The starting design is a 72-residue helical minibinder against 5-formyltetrahydrofolate cyclo-ligase from Bacillota. Every structure and binding outcome described here is a computational prediction, not a measurement.

Target sequence: MSPLDDIRARVLRRRNTLSPHLRKQYSKVICERLQPLLKGTVAAYCATGSEVDLSYLDTKGIRMCLPVCDKDSMSFYYVDEATAYQKGSFGIWEPVHAQQAEPQELDILLVPLVAFDEACNRMGHGRGYYDRYLPQCRAKTIGIAFACQKDRLQLHAQDVPLDMIVSEETIYTRT

Starting design: NERIRRRRQRQLAELRRLAAESGSPGLTAMYEAIYGEFVDSDTSDDVEAEFEDDYQQFVAIWRRFRGSRRER

A model of the two together, with the target as the first chain:
Amino acid sequence: MSPLDDIRARVLRRRNTLSPHLRKQYSKVICERLQPLLKGTVAAYCATGSEVDLSYLDTKGIRMCLPVCDKDSMSFYYVDEATAYQKGSFGIWEPVHAQQAEPQELDILLVPLVAFDEACNRMGHGRGYYDRYLPQCRAKTIGIAFACQKDRLQLHAQDVPLDMIVSEETIYTRT
Amino acid sequence: NERIRRRRQRQLAELRRLAAESGSPGLTAMYEAIYGEFVDSDTSDDVEAEFEDDYQQFVAIWRRFRGSRRER
């Protein structure tokens, strides 16, 4: 078990301790904080497990995209109320027959994570999808997390910090 | 466990209602896939966790595109 796996397990235990009621309440606060930041084409995610639930965002006036993962790569696809879905990798429902969004089309990228620090560094589940995707886009990158996911991180040279982290307690901005 | 199966049946019925209310063939197909996978599955913790994730994702998609409570 790697030291990084120990950190992930520690933080996920904290996140899993949040009651469903608090997760819903905090997810609503996070969406309220996000709402004025959203414009144009927004790449989001569908929450699984104990992740922040972004379904409280108002999507009026923005174009939403959701991810599809294929082995070692990730791409985003435009979605709307008519979009069909199929269950894909890691139990995530993915749009099918949707138009792909090129990385440079994204204005905002909402990034799920396991752990973050005050410098907007993040730790994901260790598969590197966002680490490989982020260099391709010019979007403003916003990490989405509960406050309890804040921790000290062990950084690698290839890690890409985000522009912001939004939690129910506060917003962190990369300096 | 019969209590867990009854709860699952109630949640599946709710997904069917939301899919029908949406008028979306995509959400209807998603509901049918979830129903087919879980209606007769066992009640182990792993299966329930997977079902809760599918339920949560369906509701999130439905809520995002069916709009706010102000429209309902």

The binder sits on the target through its second and third helices. Its Met30, Ile34, Asp54 and Gln57 gather around target Trp93, while its Glu37, Glu50 and Asp54 form salt bridges with target Lys87. Further along helix 3, binder Ile61 rests against target Tyr85, and binder Arg63, Arg64 and Phe65 meet a surface made mostly of loops.

## Variant 1: p.Met30Phe and p.Phe65Tyr

Binder Met30, in helix 2, lies against target Trp93, and binder Phe65, in helix 3, touches target Val79, Asp80 and Glu81. Enlarging both is predicted to weaken binding greatly, so the starting design remains the running best. The variant cannot be placed reliably on the target, which leaves no contacts to interpret, and neither mutation can be blamed alone.

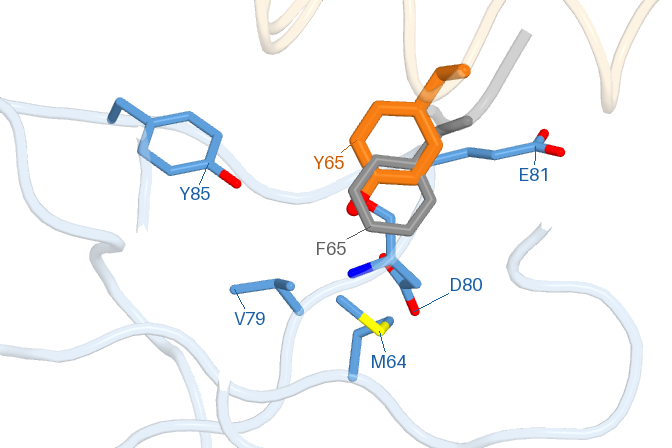
The p.Phe65Tyr site beside target Val79, Asp80 and Glu81, with the old side chain gray, the new one orange and target residues blue. Throughout, dashed lines are the polar contacts of just the one model drawn; the description keeps to bonds found in a majority of the models.

## Variant 2: p.Gln57Met

Binder Gln57, in helix 3, touches target Thr48 and Trp93 and hydrogen bonds to the target backbone at Gly91 and Trp93. Methionine brings a predicted loss and is dropped. It contacts target Cys46 and Trp93 without those bonds, and binder Asp54 stops packing against target Lys87. A thioether probably cannot stand in for an amide that both donates and accepts hydrogen bonds.

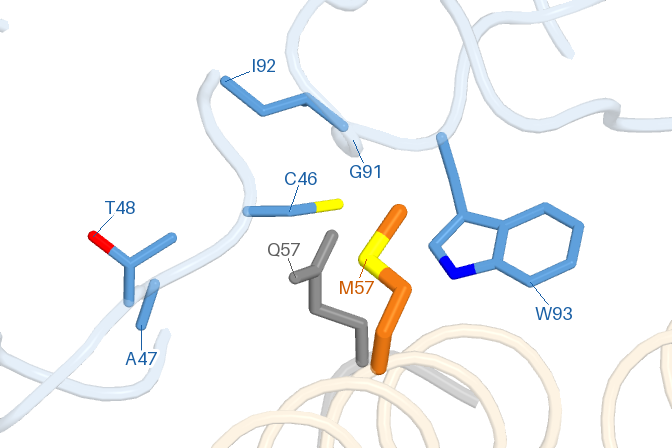
The p.Gln57Met site among target Cys46, Thr48, Gly91 and Trp93.

## Variant 3: p.Gln57Leu

The same glutamine, bonded to target Gly91 and Trp93, now becomes a branched hydrocarbon. This variant is predicted to bind more weakly, and glutamine stays. Leucine touches target Cys46 and Trp93 as methionine does, and binder Asp54 loses the same packing. The likely cost is covering polar backbone groups without offering them a partner.

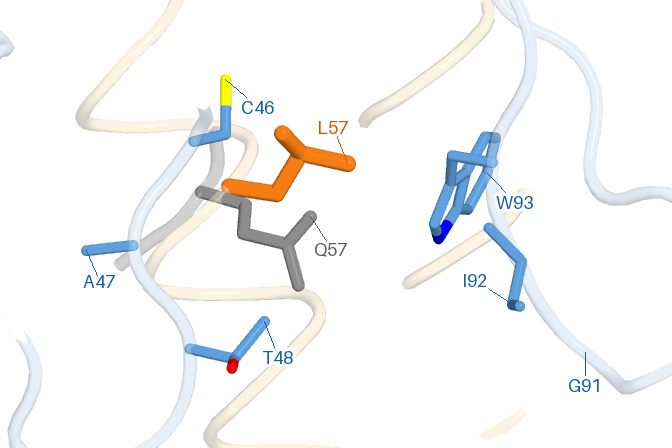
Target Cys46, Thr48, Gly91 and Trp93 around p.Gln57Leu.

## Variant 4: p.Gln9Arg and p.Arg17Glu

Binder Gln9 and Arg17 lie in helix 1, and neither has a lasting contact with the target. The modelled interface improves, and both mutations enter the running best. The new residues make no lasting contact either, but binder Arg64 gains a hydrogen bond to the backbone of target Tyr45, and binder Glu71 a salt bridge with target Lys60. Redistributed charge may act indirectly, though the contacts do not show how, or which mutation matters.

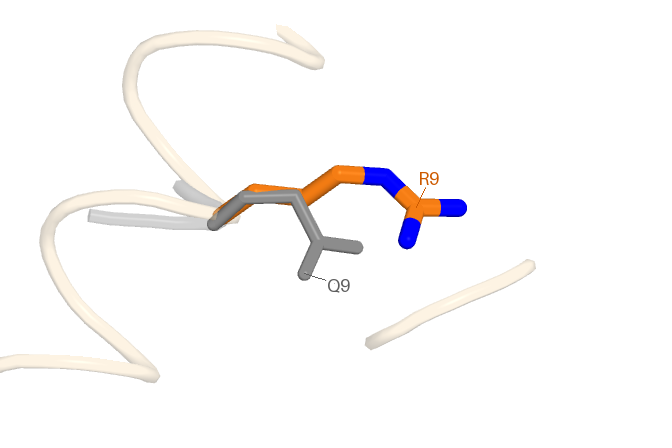
The p.Gln9Arg site, with no target residue near enough to draw.

## Variant 5: p.Asp53Asn

In helix 3, binder Asp53 hydrogen bonds to the backbone of target Gly49. Its neutral counterpart leaves predicted binding about the same and is not carried forward. Asparagine bonds to the backbone of target Gly91 instead, while binder Glu37 loses its salt bridge with target Lys87. This suggests that a negative charge is not essential at binder position 53.

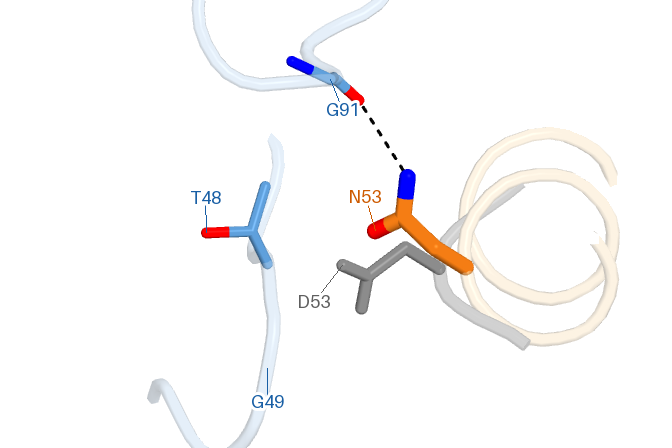
The p.Asp53Asn site with target Thr48, Gly49 and Gly91.

## Variant 6: p.Gln57Val

Valine replaces the glutamine that reaches the backbone of target Gly91 and Trp93. The result is a large predicted loss, so the running best stands. Contact with target Cys46 and Trp93 again comes without hydrogen bonds, and binder Asp54 no longer packs against target Lys87. Valine is also short and beta-branched, a poor fit for a helix, which may explain the heavier penalty.

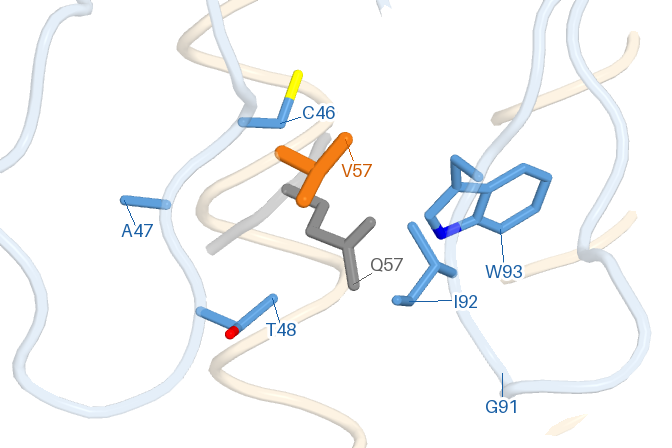
The p.Gln57Val site near target Cys46, Gly91 and Trp93.

## Variant 7: p.Arg63Leu

Binder Arg63, in helix 3, forms a salt bridge with target Asp53, hydrogen bonds to target Ser55, and lies along that serine and target Tyr56. With leucine, the design is predicted to bind much more weakly, and arginine is retained. Only the packing against target Ser55 survives. Leucine seems to lack both the reach and the polarity for this loop.

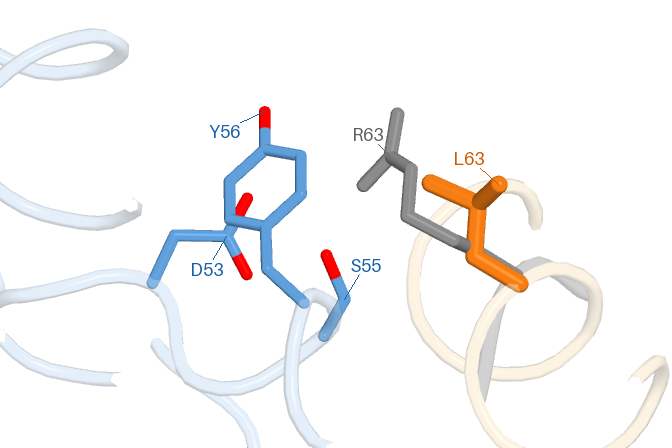
Target Asp53, Ser55 and Tyr56 beside p.Arg63Leu.

## Variant 8: p.Arg66Phe

Binder Arg66, late in helix 3, has no consistent partner on the target. Phenylalanine is predicted to strengthen binding and joins the running best. Its ring settles against target Glu81, although the salt bridge from binder Glu71 to target Lys60 disappears. The ring plausibly extends the interface by covering the nonpolar part of the target glutamate.

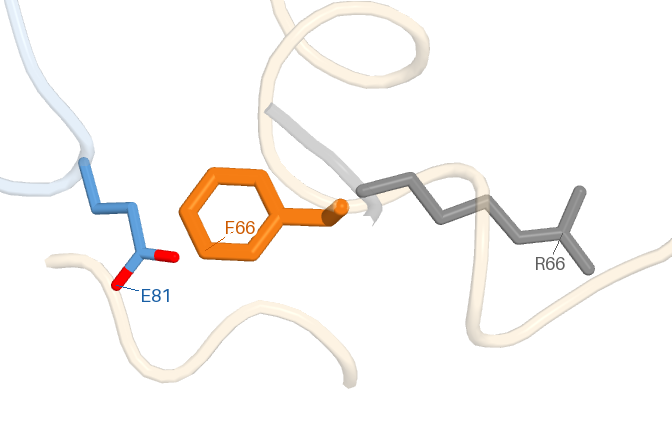
The p.Arg66Phe site next to target Glu81.

## Variant 9: p.Gln57Trp and p.Phe66Tyr

Binder Gln57 bonds to the backbone of target Gly91 and Trp93, and binder Phe66 touches target Glu81. With both replaced, the modelled interface deteriorates sharply, and neither mutation is kept. Tryptophan spreads across target Cys46, Leu66, Tyr85 and Trp93 but loses glutamine's hydrogen bonds, while tyrosine keeps the Glu81 contact and adds a bond to its backbone. The missing amide is a likely cause given the other position 57 variants, although this pair does not isolate it.

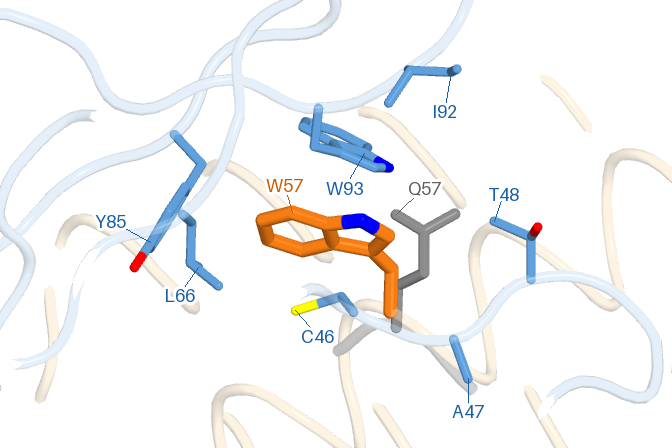
The p.Gln57Trp site among target Cys46, Leu66, Tyr85 and Trp93.

## Variant 10: p.Gly26Trp

Binder Gly26, in helix 2, only grazes target Thr83 and Ala84. Tryptophan is predicted to weaken binding, so glycine stays. The new residue contacts target Ala82, Thr83 and Ala84 and hydrogen bonds to the Ala82 backbone, and binder Asp53 and Gln56 gain contacts too. These additions do not explain the loss. The bulk may strain a spot that suits glycine.

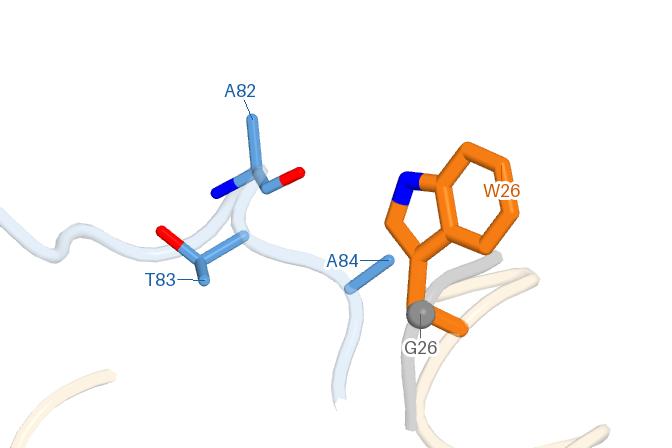
Target Ala82, Thr83 and Ala84 around p.Gly26Trp.

## Variant 11: p.Arg63Tyr and p.Phe65Asn

Binder Arg63 engages target Asp53, Ser55 and Tyr56, while binder Phe65 covers target Val79, Asp80 and Glu81. Together these mutations give a predicted loss and are set aside. Tyrosine still lies against target Ser55 and Tyr56 but lacks arginine's polar bonds, and asparagine reaches only target Glu81. Binder Arg64 also loses contact with target Met64. Either the missing bonds or the reduced packing could be responsible.

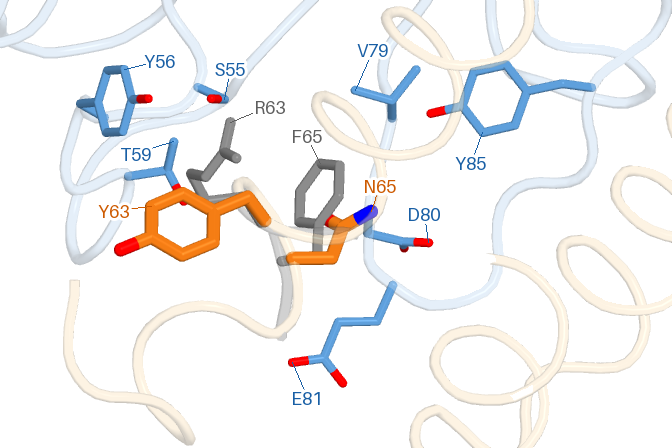
The p.Arg63Tyr and p.Phe65Asn sites with target Ser55, Tyr56, Val79, Asp80 and Glu81.

## Variant 12: p.Phe65Lys and p.Phe66Arg

Between them, these binder phenylalanines touch target Val79, Asp80 and Glu81. Making both positively charged is predicted to weaken binding severely, and the running best keeps its rings. No trustworthy binding pose emerges, so the new contacts are unknown. Reversing variant 8 probably contributes, and this target loop may favor aromatic packing despite its acidic residues.

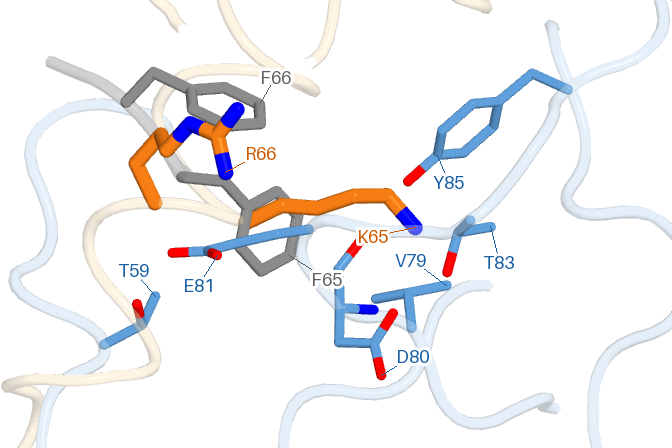
The p.Phe65Lys and p.Phe66Arg variant laid onto the earlier design's pose, near target Val79, Asp80 and Glu81.

## Variant 13: p.Arg64Phe

In the running best, binder Arg64 leans from helix 3 against target Thr59 and Met64. Phenylalanine produces a large predicted loss and is discarded. The ring contacts target Ala44, Tyr45, Cys46 and Leu66 instead. Meanwhile, binder Arg63 loses its polar bonds to target Asp53 and Ser55, and binder Asp53 its bond to target Gly49. Seating this ring appears to shift the binder at its neighbors' expense.

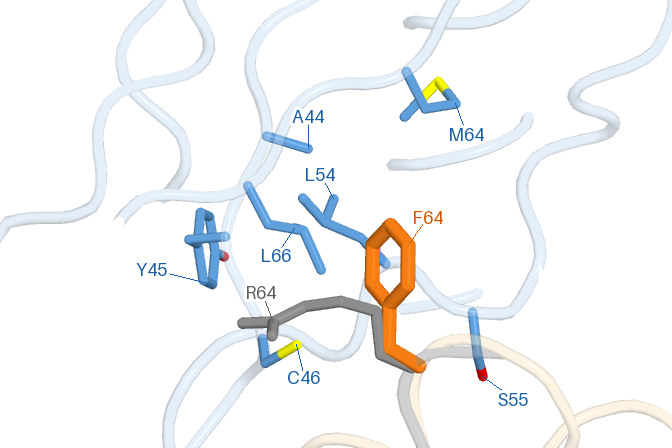
The p.Arg64Phe site with the old binder laid onto the new pose, near target Ala44, Tyr45, Cys46 and Leu66.

## Variant 14: p.Arg64Trp

The same arginine, touching target Thr59 and Met64, becomes tryptophan. This design is predicted to bind more tightly and becomes the running best. Tryptophan keeps both contacts and adds target Cys46, Leu54, Ser55 and Leu66. It also hydrogen bonds to the backbone of target Leu54, while its own backbone bonds to target Thr59.

Unlike phenylalanine, tryptophan combines a broad ring with a hydrogen bond donor, which probably suits this partly polar pocket. Elsewhere, binder Met30, Asp53 and Gln56 gain contacts. Binder Arg63 loses its salt bridge with target Asp53, suggesting that this bridge is dispensable.

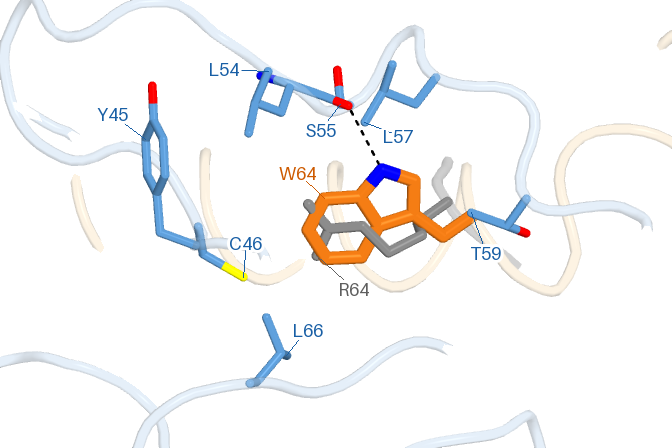
The p.Arg64Trp site among target Cys46, Leu54, Ser55, Thr59 and Leu66.

## Variant 15: p.Ile4Arg and p.Ser68Gly

Neither binder Ile4, in helix 1, nor binder Ser68, in helix 3, holds a contact with the target. Predicted binding is essentially unchanged, and the pair is not adopted. The replacements find no stable partner either, which probably explains the neutral result.

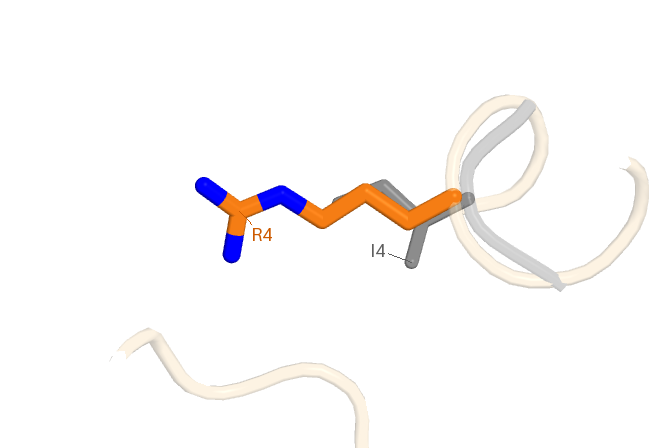
The p.Ile4Arg site, with no target residue close enough to show.

## The overall best design

Variant 14 is the best overall. It carries p.Gln9Arg, p.Arg17Glu, p.Arg64Trp and p.Phe66's aromatic ring from p.Arg66Phe, has a confidently modelled interface, and is predicted to bind much more tightly than the start.

Final design: NERIRRRRRRQLAELRELAAESGSPGLTAMYEAIYGEFVDSDTSDDVEAEFEDDYQQFVAIWRWFFGSRRER

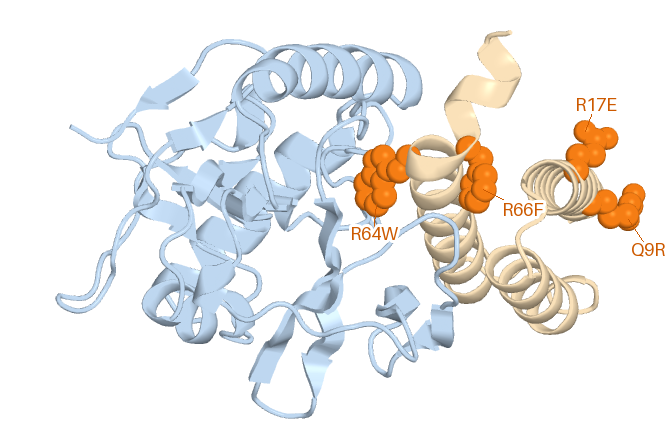
The final complex, with the target pale blue, the binder pale orange and side chains that differ from the start as orange spheres.

## What this target wants

The predictions favor a helix 3 that combines packing with hydrogen bonds to the target backbone. On the binder, that means glutamine at 57 for target Gly91 and Trp93, arginine at 63 for target Ser55 and Tyr56, tryptophan at 64 for the pocket around target Leu54, and phenylalanines at 65 and 66 by target Glu81. The best model also keeps binder Met30 and Ile34 as hydrophobic partners for target Trp93, and acidic side chains around target Lys87.

The predictions disfavor hydrophobic replacements at binder position 57, leucine at 63, phenylalanine at 64, tryptophan at 26, and paired positive charges at 65 and 66. They tend to reward added bulk only where the hydrogen bonds from binder Gln57 and Arg63 survive.